The target is a dinitrogenase iron-molybdenum cofactor biosynthesis domain-containing protein from Methanobrevibacter.

Target sequence: MRLAVASSDGKNVNLHFGKAKSIFIFDFDEEGNNKVFVEKRTVEFVLGQKHQWMKTLNTISDCDVVICVQAGFKSKFGIEESGLKLVEDEGPIDEVINRYIEHYKFMRNPL

Starting antibody Fv, with VH and VL each numbered sequentially: VH: QVQLVQSGAEVKKPGSSVKVSCKASGGTFSSSIMHWVRQAPGQGLEWIGMISLRLGIANYNQKFKGRATITADKSTSTAYMELSSLRSEDTAVYYCARRSSSFSRLFAYWGQGTLVTVSS VL: QIQLTQSPSSLSASVGDRVTITCSASSSVFTLYWYQQKPGKAPKAWIYYTSKLASGVPSRFSGSGSGTDYTLTISSLQPEDFATYYCQQDFNLPYTFGGGTKVEIK

All structures and binding outcomes described here are computed predictions, and none has been measured experimentally.

The first mutant carries VH F103E, in CDR-H3. All told, it is predicted to bind the target more weakly than the starting design, which remains the running best. The change replaces an aromatic ring with a carboxylate, but neither design can be placed reliably on the target, so no particular contact accounts for the decline.

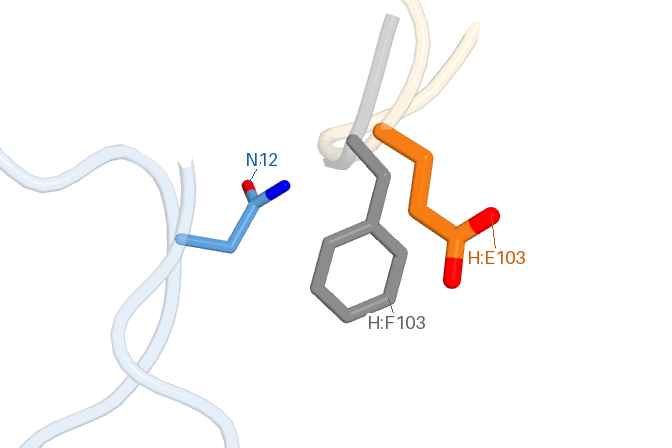
VH F103E near target Asn12, with the old binder overlaid on the new pose and, as in every close-up, the old side chain gray, the new one orange and target residues blue. Only one of the repeated predictions is pictured each time, with dashes for its possible hydrogen bonds; the description keeps to bonds found in a majority of the models.

With VL K52N, in CDR-L2, predicted engagement with the target fades. A long, positively charged side chain gives way to a short, neutral amide. The lost charge may matter against an acidic protein, although the binding geometry is uncertain both before and after.

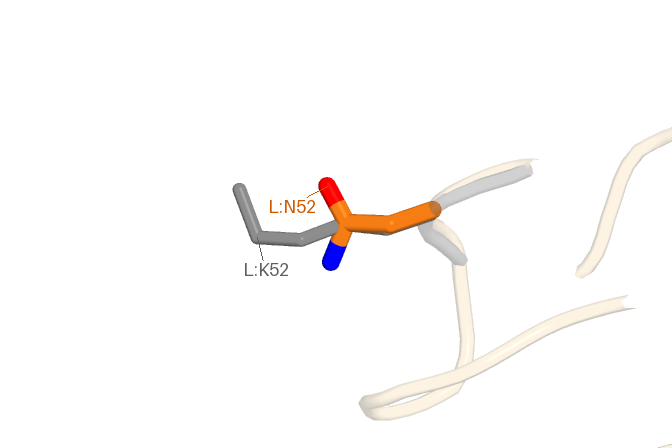
VL K52N, with the old binder overlaid on the new pose and no target residue near enough to draw.

In the VH M50R mutant, the modelled interaction with the target is weakened. This CDR-H2 position exchanges a flexible, nonpolar side chain for a larger, charged one. The complex remains poorly defined and offers no structural explanation.

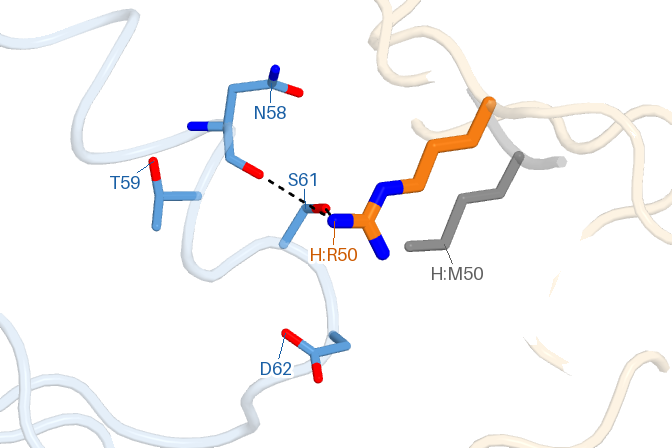
VH M50R with target Asn58, Thr59, Ser61 and Asp62.

The VH I57V mutant is predicted to be a weaker binder than the running best. Valine preserves the branched, hydrophobic character of this CDR-H2 residue but is one carbon smaller. It may offer less surface for packing, though neither model is dependable enough to show this.

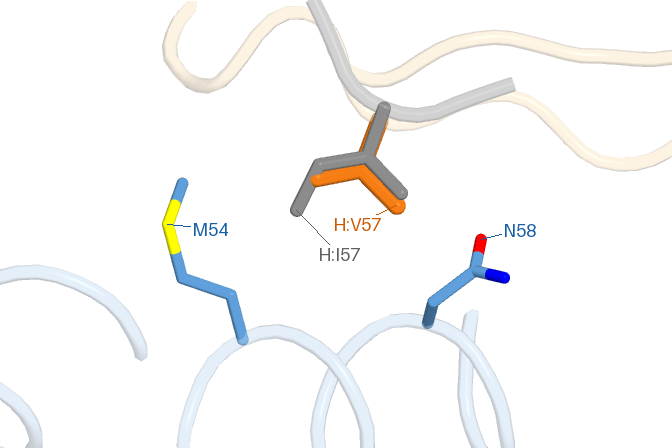
VH I57V with target Met54 and Asn58.

As long as the framework change VL Y48L is included, the binder is expected to underperform the running best. Leucine is hydrophobic but lacks the flat ring and hydroxyl of tyrosine. With the docking unresolved for both residues, the contributions of these features cannot be separated.

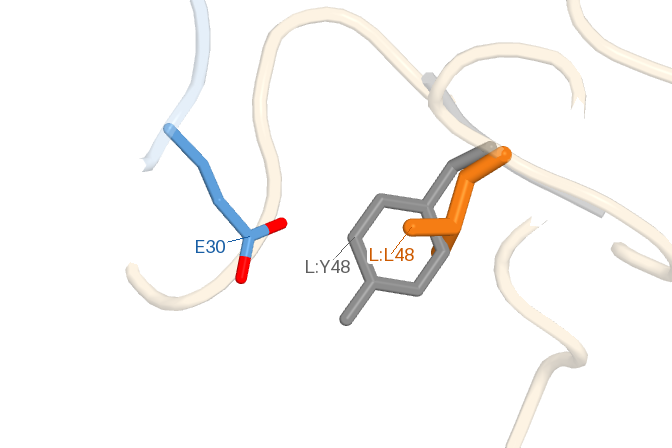
VL Y48L with target Glu30.

Overall, the VH N59S mutant binds more weakly in the prediction. The change shortens a polar CDR-H2 side chain and trades its amide for a hydroxyl. A shorter hydrogen-bonding reach is a possible cause, but the Fv still has no settled position on the target.

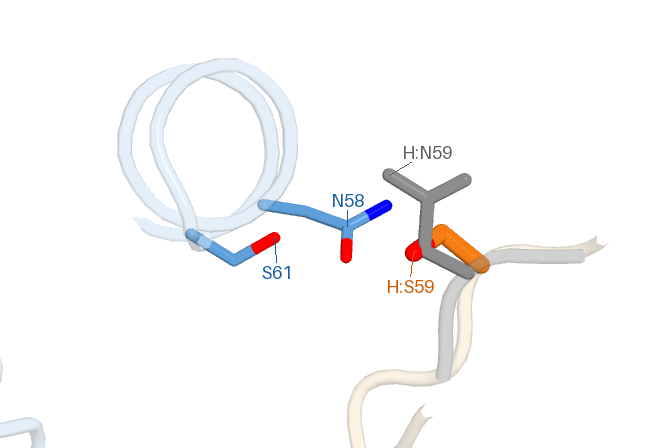
VH N59S with target Asn58 and Ser61.

The VL F91R mutant's computed engagement with the target diminishes. In CDR-L3, a nonpolar ring becomes a guanidinium group, which is costly to bury without a partner. Whether that cost applies here is unclear, since neither design yields a trustworthy interface.

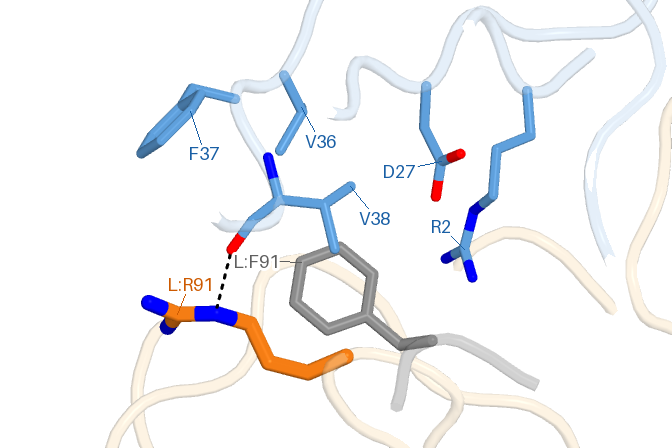
VL F91R with target Arg2, Asp27, Val36, Phe37 and Val38.

In the VH M50D mutant, the predicted interaction is weakened, and the placement of the Fv is again uncertain. Both a positive and a negative residue fare worse than methionine at this CDR-H2 position, which suggests a preference for an uncharged side chain. The starting design is still the running best.

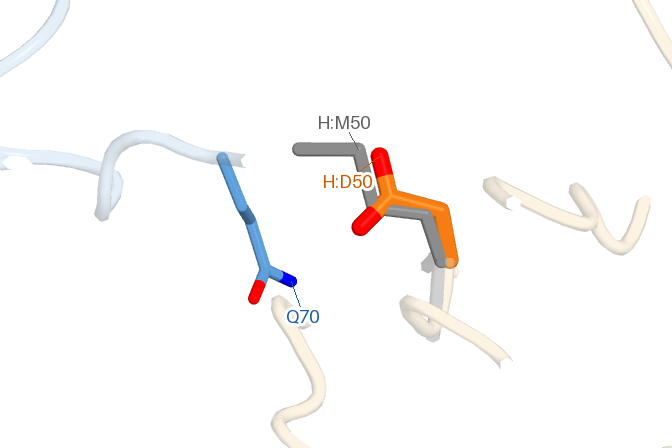
VH M50D near target Gln70, with the old binder overlaid on the new pose.

The VL N92H mutant is predicted to be a far stronger binder than the running best. Whereas the asparagine design has no reliable orientation, this one forms a defined complex in which VL His92, in CDR-L3, rests against Val38 and Glu39 of a target strand. The imidazole ring is broader than an amide yet still polar, and plausibly suits a surface where a hydrophobic residue adjoins an acidic one. The size of the gain may reflect the settling of the whole interface as well as this local fit. VL N92H is carried forward.

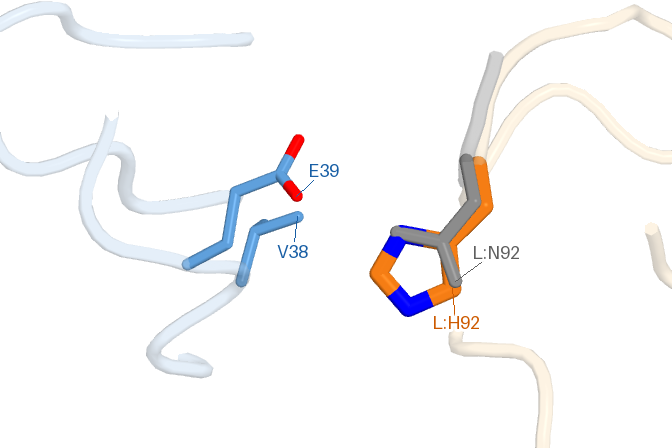
VL N92H with target Val38 and Glu39.

With VH F103D included, the binder is expected to fall short of this new running best. VH Phe103, in CDR-H3, lies against target Met1, Asp64, Val65 and Tyr104, while aspartate gives up that packing and forms a salt bridge with target Arg108. The ion pair apparently does not repay the loss of the ring. Glutamate also fares worse here in the starting background, consistent with a need for nonpolar bulk.

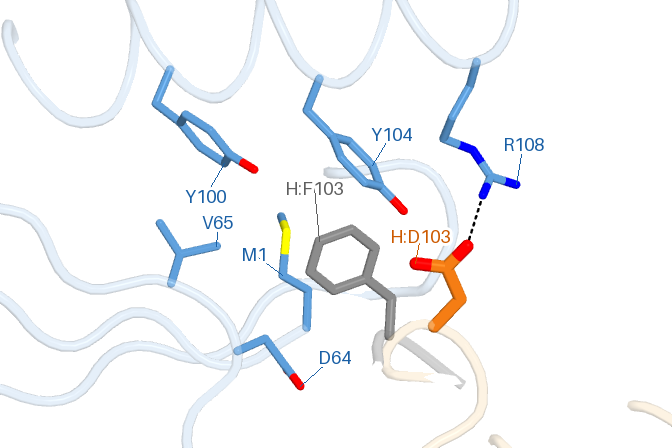
VH F103D with target Met1, Asp64, Val65, Tyr100, Tyr104 and Arg108.

All told, the VH I57R mutant is predicted to bind far more weakly. VH Ile57, in CDR-H2, sits against Met54 and Asn58 on a target helix, and with arginine in its place the complex loses its defined arrangement. A long, charged side chain probably fits this patch poorly. Together with the earlier valine result, this suggests that both the size and the hydrophobicity of isoleucine matter.

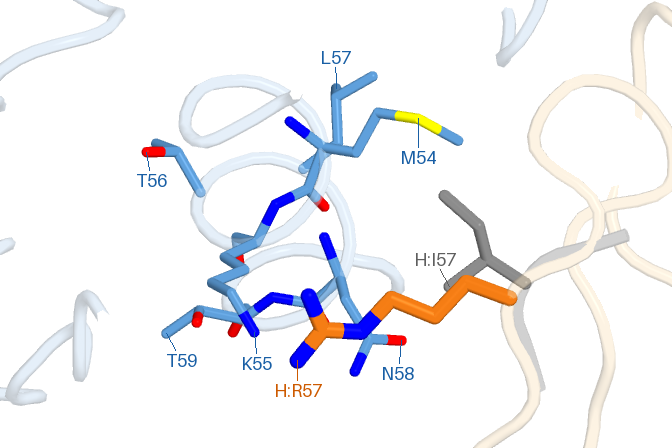
VH I57R overlaid on the earlier design's pose, with target residues Met54 through Thr59.

With VH S52I, modelled engagement with the target intensifies. Serine at this CDR-H2 position makes no consistent contact, whereas isoleucine reaches the helical target residues Leu57 and Ser82. The larger, nonpolar side chain appears to fill space that serine leaves empty. The running best becomes VH S52I + VL N92H.

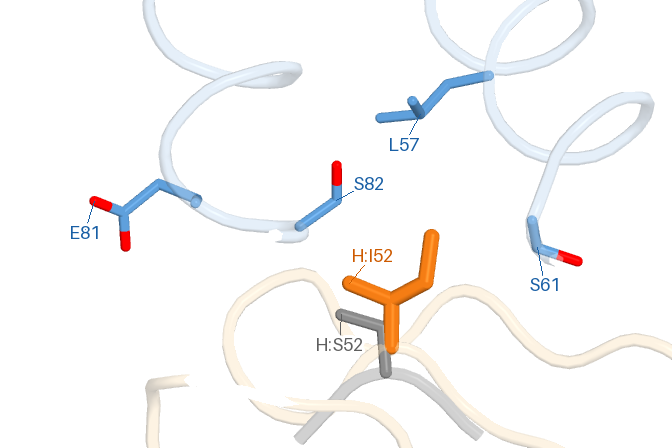
VH S52I with target Leu57, Ser61, Glu81 and Ser82.

In the VL F30R mutant, the computed interaction is weakened. VL Phe30, in CDR-L1, spreads across target Asp27, Phe28, Asp29, Asn34 and Val36. Arginine forms a salt bridge with target Asp27 but retains packing only there and at target Val36, and VL Lys52 also loses its packing against target Glu30. Even on this acidic patch, broad aromatic coverage seems more valuable than a complementary charge.

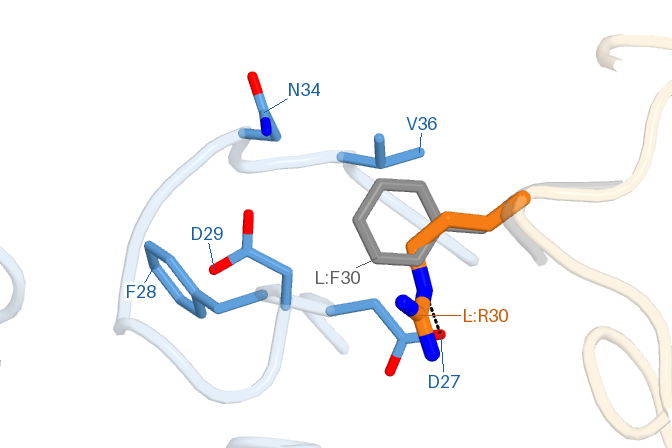
VL F30R with target Asp27, Phe28, Asp29, Asn34 and Val36.

The VH R54Y mutant is about level with the running best in predicted binding. VH Arg54, in CDR-H2, both packs against target Glu81 and forms a salt bridge with it, and tyrosine keeps only the packing. Elsewhere, VH Arg105 gains a salt bridge with target Asp27 and loses its hydrogen bond to the backbone of target Asp62, while VL Phe30 loses contact with target Asp29. These shifts may offset one another or simply matter little, and the change is not kept.

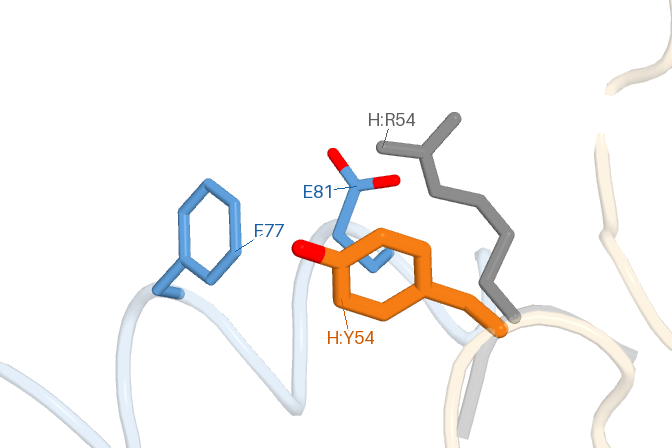
VH R54Y with target Phe77 and Glu81.

When VH R54T is included, the binder is expected to track the running best closely. Threonine also forfeits the salt bridge, but it stays against target Glu81 and hydrogen bonds to that residue's backbone. Since arginine, tyrosine and threonine perform similarly, the positive charge appears dispensable here. The running best retains arginine.

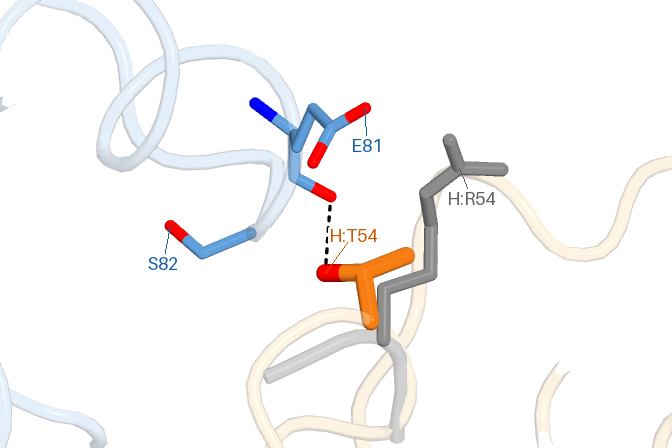
VH R54T with target Glu81 and Ser82.

On balance, the VL L93F mutant is modelled as binding more weakly. Leucine and phenylalanine both meet target Asp62 from CDR-L3, so the local contact does not explain the difference. VH Arg105, however, loses its packing against target Arg2 and its hydrogen bond to the target Asp62 backbone, while gaining a salt bridge with target Asp27. The bulkier ring may disturb this neighbourhood, although a similar rearrangement accompanies VH R54Y without a clear penalty.

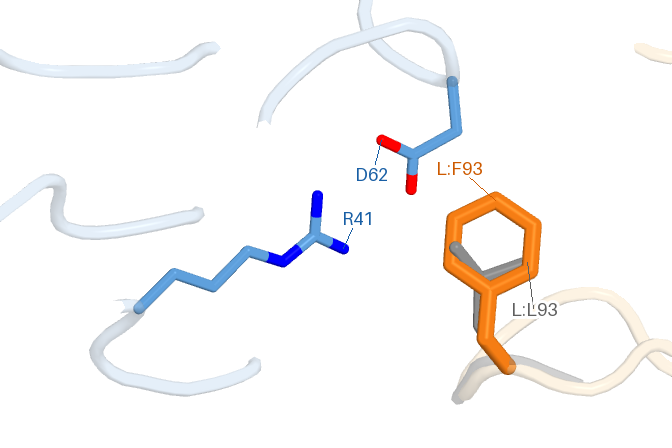
VL L93F with target Arg41 and Asp62.

The VH S32K mutant's engagement with the target is predicted to strengthen. Serine at this CDR-H1 position has no persistent partner, but lysine hydrogen bonds to the backbone of target Glu80 and lies along target Glu81, Ser82 and Gly83. These residues mark the end of a helix, where exposed carbonyl groups generally welcome a positively charged donor. No salt bridge appears, so the benefit probably comes from reach, packing and backbone recognition. The change joins the running best.

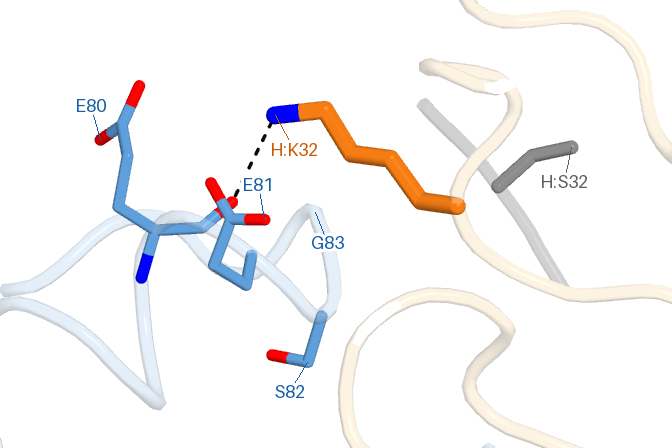
VH S32K with target Glu80, Glu81, Ser82 and Gly83.

In the VH R105Y mutant, the predicted interaction is greatly weakened. VH Arg105, in CDR-H3, forms a salt bridge with target Asp64 and a hydrogen bond to the backbone of target Asp62, despite lying near the like charge of target Arg2. Tyrosine would remove that repulsion, but it cannot form the ion pair, and the mutant no longer docks in a reliable way. The attachment of arginine to this acidic loop therefore seems to outweigh its unfavourable neighbour.

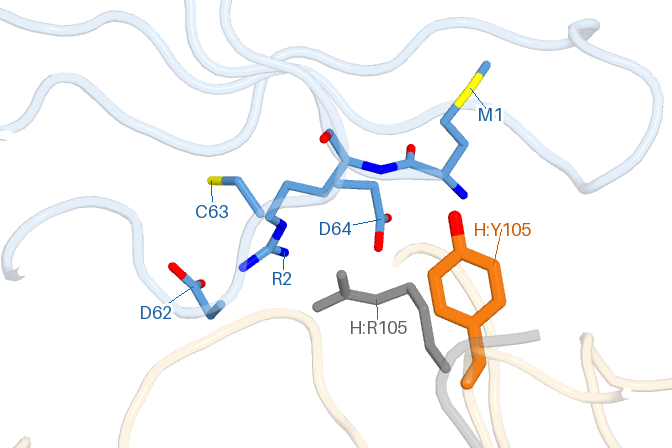
VH R105Y overlaid on the earlier design's pose, with target Met1, Arg2, Asp62, Cys63 and Asp64.

The best design of the series is VH S32K + VH S52I + VL N92H. It is predicted to bind far more strongly than the starting design, and its interface is modelled with confidence.

Final sequence: VH: QVQLVQSGAEVKKPGSSVKVSCKASGGTFSSKIMHWVRQAPGQGLEWIGMIILRLGIANYNQKFKGRATITADKSTSTAYMELSSLRSEDTAVYYCARRSSSFSRLFAYWGQGTLVTVSS VL: QIQLTQSPSSLSASVGDRVTITCSASSSVFTLYWYQQKPGKAPKAWIYYTSKLASGVPSRFSGSGSGTDYTLTISSLQPEDFATYYCQQDFHLPYTFGGGTKVEIK

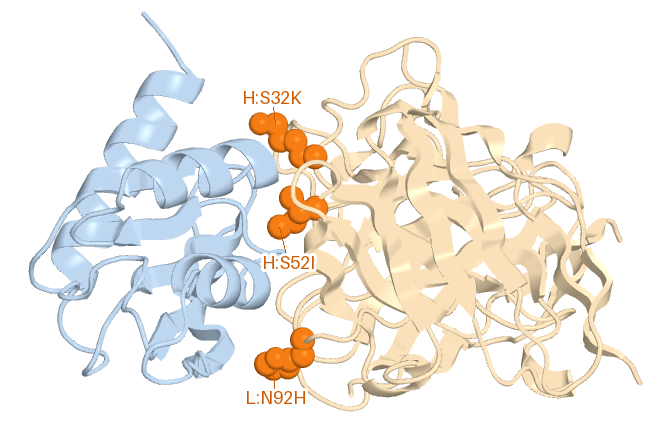
The whole final complex, with the target pale blue, the binder pale orange and the side chains that differ from the start as orange spheres.

Against this target, the predictions favour ring-shaped side chains along the strands and their adjoining loops. Histidine at VL 92, against target Val38 and Glu39, gives the largest predicted gain. Phenylalanine is preferred over arginine both at VL 30, which covers the region from target Asp27 to Val36, and at VL 91, which meets target Val36 and Val38 in the final model. Nearby, VL Tyr48 rests on target Glu30, and VL Lys52 pairs with target Glu30 and Glu31, which may explain why replacing either is unfavourable.

On the helical side, the predictions favour nonpolar packing from CDR-H2 bordered by hydrogen bonds. In the final model, VH Ile57 meets target Met54 and Asn58, VH Ile52 meets target Ser82, and VH Met50 meets target Ser61. VH Asn59 bonds to target Ser61 and the backbone of target Asn58, while a long donor at VH 32 reaches the backbone of target Glu80. At the acidic loop, the preferred residues are arginine at VH 105, engaging target Asp62 and Asp64, with phenylalanine at VH 103 and leucine at VL 93 packing alongside. VH 54 tolerates each alternative tried.

The predictions disfavour shortening VH Ile57 or VH Asn59, enlarging VL Leu93, and exchanging VH Arg105 for a neutral aromatic. Most consistently, they disfavour placing charge at the packing positions VH 50, VH 57, VH 103, VL 30 and VL 91, even where a new salt bridge results.